# Nanobody substitutions against Xanthocytophaga TonB

Target, the energy transducer TonB: MISSTQKEEYPIDTTAFTDSVAFCACFIEQIPEFPGGRWELAQYLHQNIRWPTTATDASGVVYIRFLVNTDGSISNIEVIKGIHPDFDAEAVRVVQHMPKWKPGKSYGEIIAQEYTLPIRFILSSNSPN

Starting nanobody, numbered sequentially like the target: QVQLQESGGGLVQAGGSLRLSCAASGSTLGSYNVGWYRQAPGKEREQVAGIRIDGSTRYADSVKGRFTISRDNDTVYLQMNSLKPEDTAVYYCAAFTFELEEIITIRIYWGQGTQVTVSS

The predicted pose of the binder on its target:
Amino acid sequence: MISSTQKEEYPIDTTAFTDSVAFCACFIEQIPEFPGGRWELAQYLHQNIRWPTTATDASGVVYIRFLVNTDGSISNIEVIKGIHPDFDAEAVRVVQHMPKWKPGKSYGEIIAQEYTLPIRFILSSNSPN
Amino acid sequence: QVQLQESGGGLVQAGGSLRLSCAASGSTLGSYNVGWYRQAPGKEREQVAGIRIDGSTRYADSVKGRFTISRDNDTVYLQMNSLKPEDTAVYYCAAFTFELEEIITIRIYWGQGTQVTVSS
Repeated sequence: MISSTQKEEYPIDTTAFTDSVAFCACFIEQIPEFPGGRWELAQYLHQNIRWPTTATDASGVVYIRFLVNTDGSISNIEVIKGIHPDFDAEAVRVVQHMPKWKPGKSYGEIIAQEYTLPIRFILSSNSPN
Repeated sequence: QVQLQESGGGLVQAGGSLRLSCAASGSTLGSYNVGWYRQAPGKEREQVAGIRIDGSTRYADSVKGRFTISRDNDTVYLQMNSLKPEDTAVYYCAAFTFELEEIITIRIYWGQGTQVTVSS
């Protein structure tokens, strides 16, 4: 029995979910979301990514993991897979400056939840010969 | 495929000015964040200026007050004033666009570079 200290739980319709609630260890109602959704997240990244201070030929996907806290704040920012120090550092910077997110939800409760954000950088070749 | 063409480089005396241009062949730069970079012999390439789609700009400390980045329709410029011998380098423009796919993607294009030589 998991006890919470201070809960006004929103009740799940138990007649429809009696078996489902018993097995709902997997029941996630919402994942964390950038304010305004995925399009706004993409616009934020596009507008706030700064050019690296050193040029690079690297291409690939930077994977940034961070915790979205119950108040929407971001902590524990970590590059779990990077491509180049300049791009990795810039990705960390833009995540640090994000507005508060909409936090995740489980069993009617707002929860702290990790989010992994992949950002792909593609260097398009312009070498003629 | 988008190709960037820099122009406006050359030989200039210290204290002089040059204006570099960057244009895309086969596409437009209207949806791009654009940066100017330079690489001197034996050194790593460095960003000297950038301009975002919203018109905001950024400069390296070594060129603040002397260089100005701007855009006009589909062309991006770098006005370089009060040039010094240490500004001698190949100057590159780079353009960034984004694509909303399964993974948010930022695509980067580089120009071929234009030589700037500042004689003392």

All structures and binding effects here are computed predictions rather than measurements.

## Mutant 1

In what direction, if any, would binder substitution F98H move predicted binding?

Result: Downward. In CDR3, F98 lies against target W39, A42, Q43 and H46. Histidine, smaller and more polar, probably suits this partly hydrophobic patch less well, and the mutant cannot be placed reliably. The starting design remains the template, the best so far.

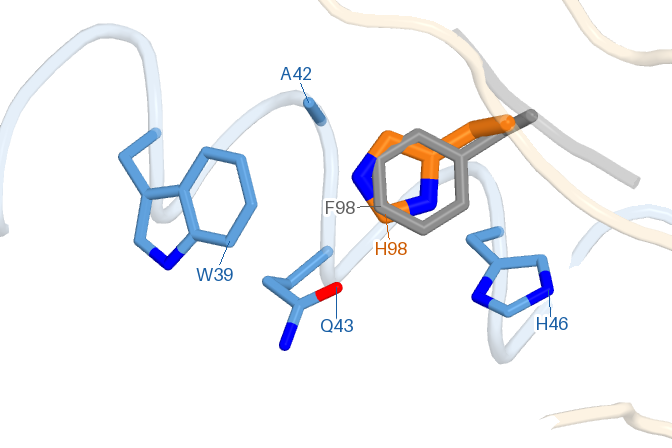
F98H beside target W39, A42, Q43 and H46, with the old side chain gray, the new orange and target residues blue. These views use one predicted model apiece and draw its polar contacts as dashes; some don't hold up in repeat predictions, and the text doesn't count them.

## Mutant 2

What is the net predicted effect of N33V on binding?

Result: A net gain. In CDR1, N33 only grazes target H46, whereas valine rests against H46 and Q47, plausibly a snugger nonpolar fit. Binder R52 gains a hydrogen bond to target N48, and binder F96 a backbone hydrogen bond to target H46. This mutant becomes the template.

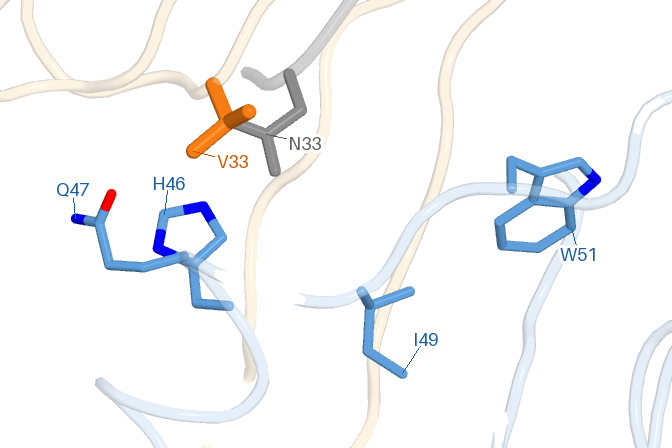
N33V with target H46, Q47, I49 and W51.

## Mutant 3

Which is predicted to bind more tightly, F98H/R107T/I108L or the template?

Result: The template, by far. Besides F98, the mutant replaces R107, which contacts target I122 and S124, and I108, which nestles against target W51 and L123. Its position is uncertain, and no single CDR3 substitution can be blamed, though F98H was already unfavorable.

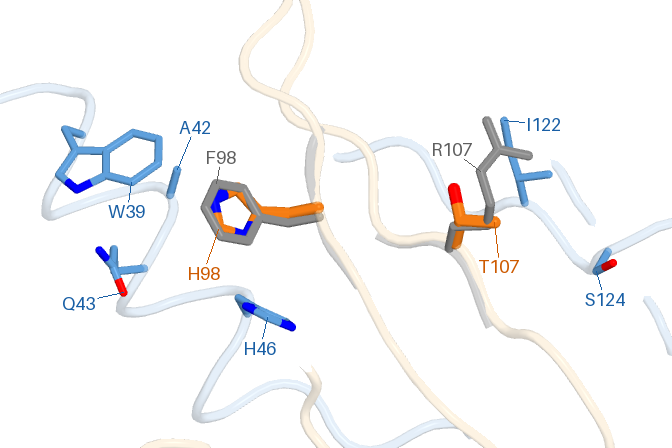
F98H and R107T with target W39, A42, Q43, H46, I122 and S124.

## Mutant 4

Up, down or flat: how does R107E affect predicted binding?

Result: Down, sharply. The template's arginine lies along target I122 and hydrogen-bonds to S124; glutamate leaves no dependable model of the complex. Arginine's reach or positive charge may matter, although it has no modelled salt bridge.

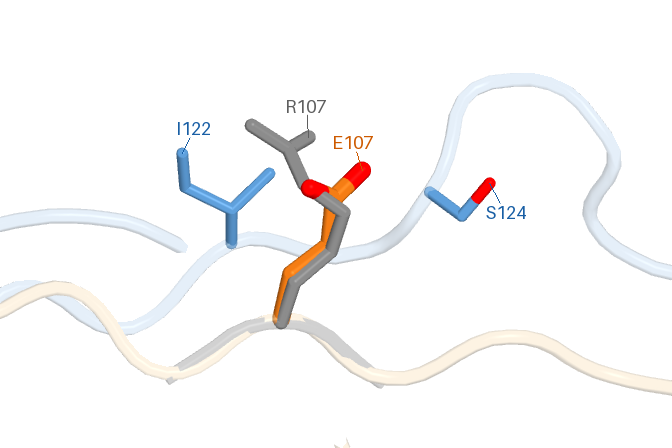
R107E near target I122 and S124.

## Mutant 5

Does predicted binding rise after F96L/F98M/I106L?

Result: Yes, greatly. Within CDR3, L96 keeps target W51 and adds packing with H46. M98 retains target A42 and H46 but releases Q43. L106 adds target H46 and I119 to L45 and I49, preserving backbone bonds to R120 and I122.

Binder I104 leaves target R38, while framework Y37, E44 and R45 reach the target's T53–T54 loop. Flexible aliphatic side chains may fit better around target H46, but the credit is shared. All three substitutions enter the template.

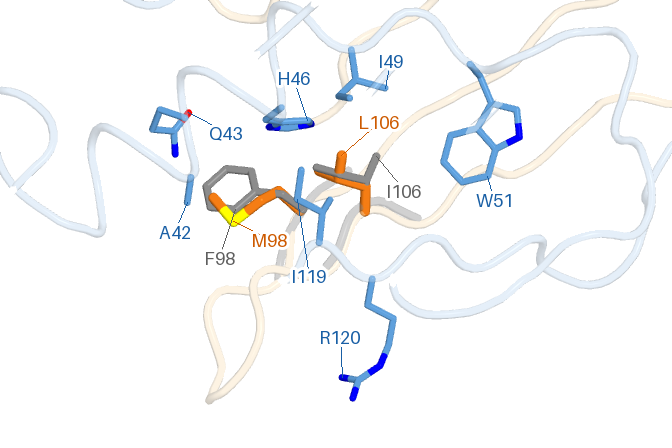
I106L and F98M among target A42, Q43, H46, I49, W51, I119 and R120.

## Mutant 6

Which way, if any, would L100V move predicted binding?

Result: It stays put. Like leucine, valine at this CDR3 position touches target R38 and W39, so the shorter side chain apparently suffices. Binder M98 and I104 regain target Q43 and R38, respectively, without evident benefit. The template keeps L100.

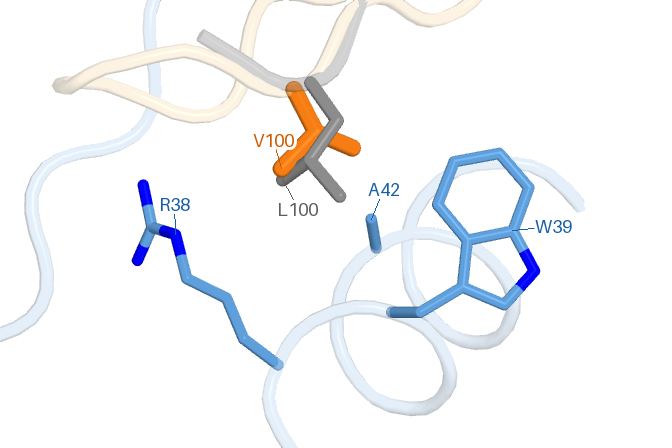
L100V beside target R38, W39 and A42.

## Mutant 7

What is the net effect of S31N/L106K/R107W on predicted binding?

Result: A large loss, with no trustworthy binding arrangement. CDR1's S31 only brushes target H46, but L106 sits among target L45, I49 and I119, where burying lysine's charge would probably be costly. Replacing R107 removes its contact with target I122 and S124 and may also contribute. The template stands.

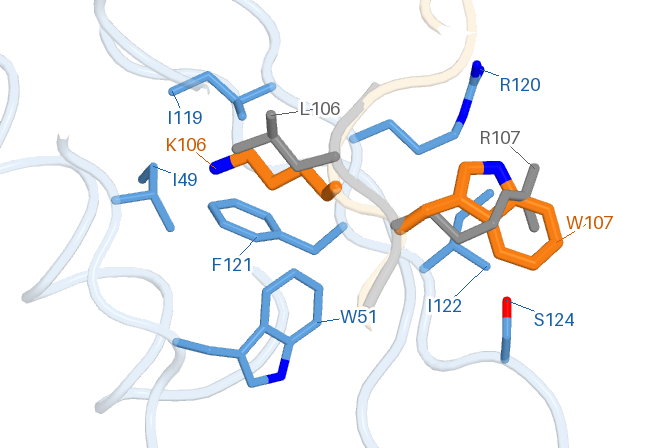
L106K and R107W, overlaid on the template's pose, with target I49, W51, I119–I122 and S124.

## Mutant 8

Compare L100W with the template: which has tighter predicted binding?

Result: Neither; they look equivalent. Tryptophan keeps target R38 and W39, reaches A42 and makes a backbone hydrogen bond to R38. Meanwhile, binder E101 loses its bond to R38, and binder R45 its packing with target T53. The site seems tolerant of size, and L100 stays.

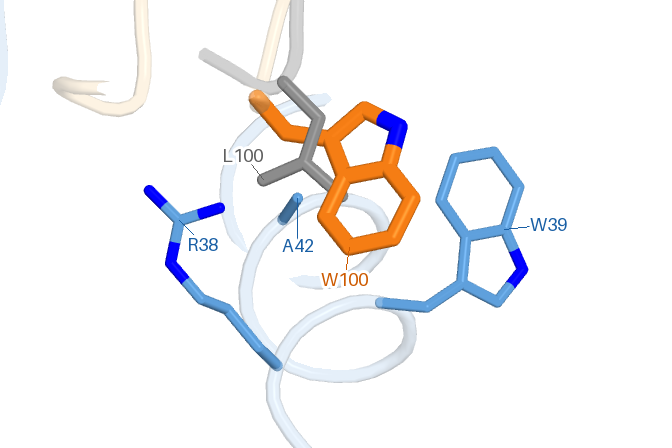
L100W beside target R38, W39 and A42.

## Mutant 9

Is predicted binding up, down or flat with E102A?

Result: Down, so E102 stays. Both residues make a backbone hydrogen bond from CDR3 to target R38, so local contacts do not explain the drop. Farther away, binder R52 loses its hydrogen bond to target N48, which may contribute.

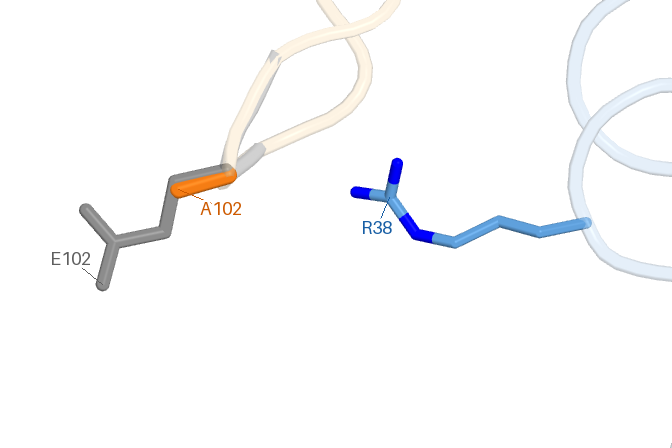
E102A near target R38.

## Mutant 10

Determine whether predicted binding rises after V33N/T97D/M98F.

Result: No, it falls. N33 hydrogen-bonds to the backbone of target H46 but gives up valine's contact with Q47, and the bond from binder R52 to target N48 disappears. F98 regains target Q43, while D97, like threonine, scarcely meets H46. The loss fits the earlier preference for valine, though no substitution is isolated. None is kept.

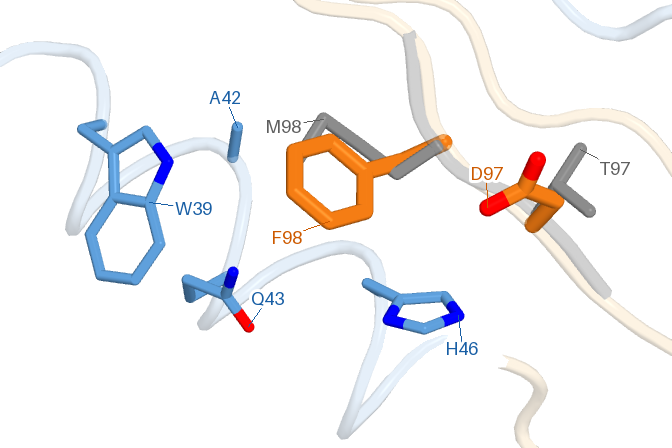
M98F and T97D with target W39, A42, Q43 and H46.

## Mutant 11

In what direction would D54N/E102R/I103F shift predicted binding, if at all?

Result: No direction; the template stays. CDR2 position 54 remains marginal to target Q47. R102 preserves the backbone bond to target R38 despite the charge reversal, suggesting that an acid is not essential here. F103 keeps target V61, P118 and R120 but loses I119. Opposing effects could be cancelling.

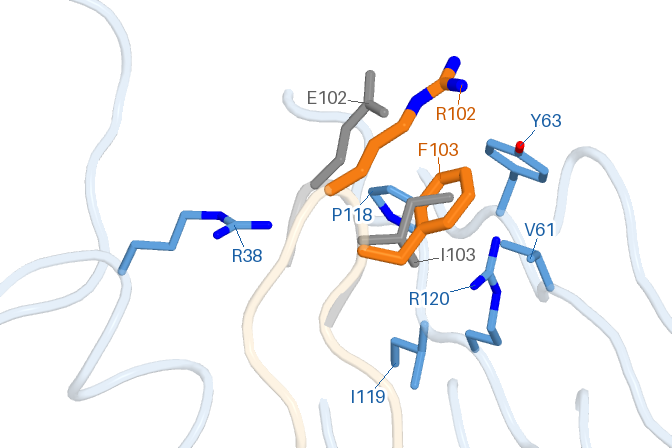
I103F and E102R with target R38, V61, Y63 and P118–R120.

## Mutant 12

What net change in binding is predicted for L96Y?

Result: A large loss, so L96 stays. Tyrosine holds target H46 but loses W51; binder L106 also slips from target L45, and binder R45 from target T53. Since phenylalanine did reach W51, the added hydroxyl may be more troublesome than the ring.

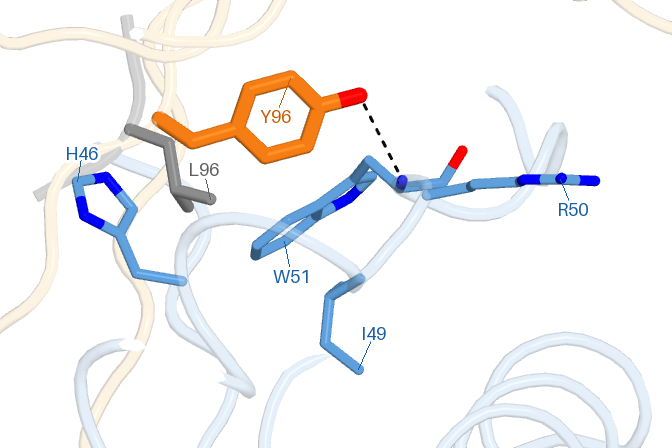
L96Y beside target H46, I49, R50 and W51.

## Mutant 13

Which should bind more tightly in the prediction, L100D/I103F/R107N or the template?

Result: The template, by a wide margin. D100 forms a salt bridge with target R38 but abandons W39. F103 again loses target I119, while N107 touches I122 and hydrogen-bonds to S124. Binder E44, R45 and R52 lose contacts too. I103F appeared in a neutral mutant, so suspicion falls mainly on the other substitutions.

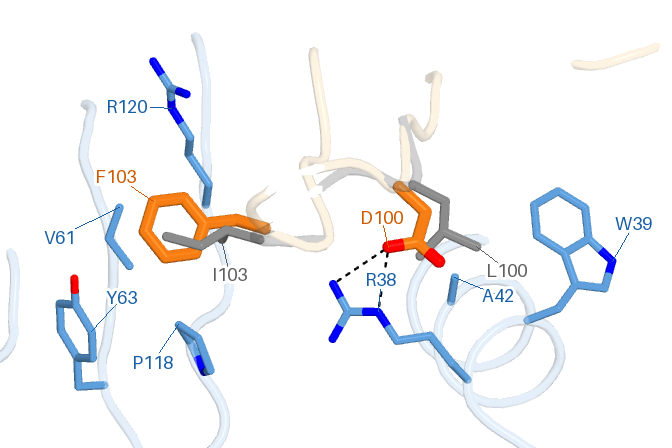
I103F and L100D with target R38, W39, A42, V61, Y63, P118 and R120.

## Mutant 14

Up, down or flat: what does R52W/L100I/Y109G do to predicted binding?

Result: Down. In CDR2, W52 keeps arginine's contacts with target Q47 but lacks its hydrogen bond to N48. G109 gives up most of tyrosine's contact with target S124. Either loss could matter, whereas I100 still covers target R38 and W39 and adds A42. The template is unchanged.

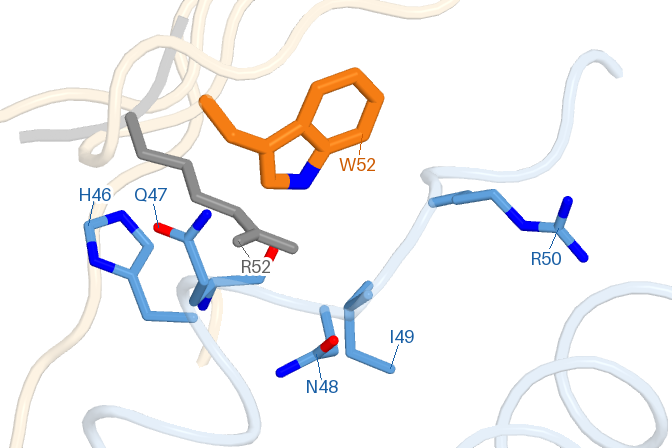
R52W beside target H46–R50.

## Mutant 15

Does I53T raise predicted binding?

Result: Yes, it rises. In CDR2, isoleucine leans on target H46; threonine instead hydrogen-bonds to target Q47, both through backbone and through side chain. A small hydroxyl-bearing residue appears to suit this polar helix end. The mutant becomes the template.

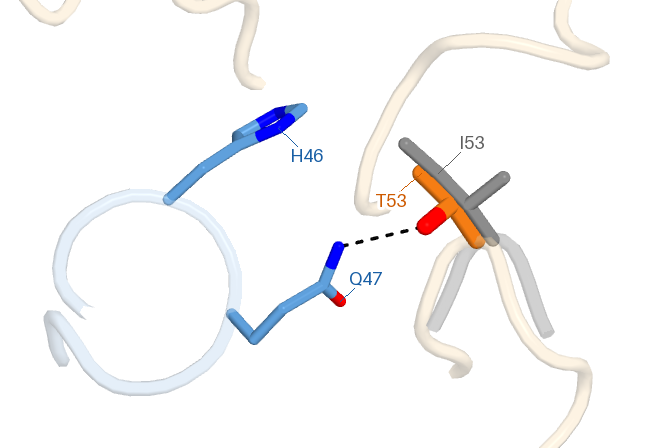
I53T near target H46 and Q47.

## Mutant 16

Which way, if any, would T97S/E102D/Y109L move predicted binding?

Result: Steeply downward, with the binder's placement in doubt. In the template, T97 skims target H46, E102 makes a backbone bond to target R38, and Y109 rests on target S124. These modest contacts do not explain so large a drop, and none of the substitutions is kept.

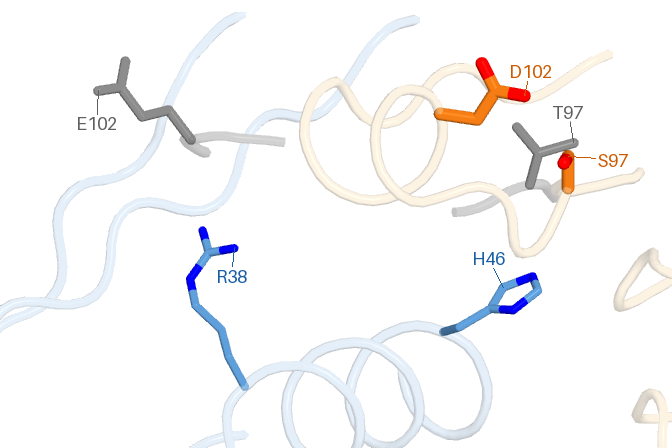
E102D and T97S, overlaid on the template's pose, with target R38 and H46.

## The final design

The best design carries N33V, I53T, F96L, F98M and I106L. It is predicted to bind far better than the start, with a confidently modelled interface.

Final sequence: QVQLQESGGGLVQAGGSLRLSCAASGSTLGSYVVGWYRQAPGKEREQVAGIRTDGSTRYADSVKGRFTISRDNDTVYLQMNSLKPEDTAVYYCAALTMELEEIITLRIYWGQGTQVTVSS

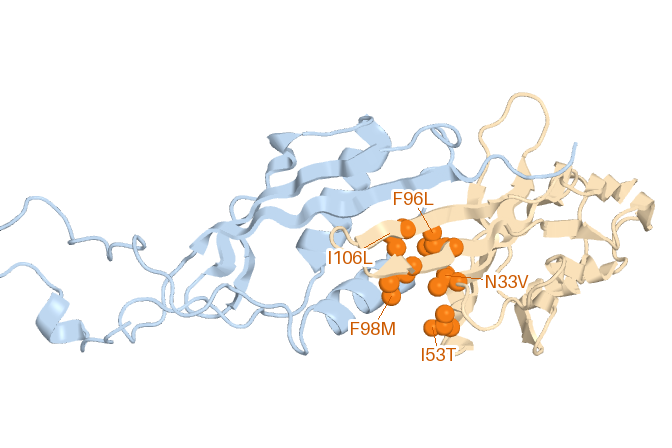
The final complex, target pale blue and binder pale orange, with side chains that differ from the start as orange spheres.

## What this target wants

The predictions favor a CDR3 whose I104, L106 and I108 pair backbone to backbone with target R120, I122 and S124, while their hydrophobic side chains cover target L41, A42, L45, I49, W51 and L123. Around target H46, they favor binder V33 and the combination of L96, M98 and L106. At target Q47 and N48, they favor the hydrogen bonds of binder T53 and R52.

Binder position 100 accepts small or large hydrophobic side chains against target R38 and W39, with no predicted gain from bulk. Binder R107 is best retained: every mutant replacing it fares far worse, though only R107E is tested alone.

The predictions disfavor binder Y96, H98 and A102. Less certainly, because they come only in combinations, they also argue against lysine at 106, aspartate at 100 even with its salt bridge, and replacing Y109.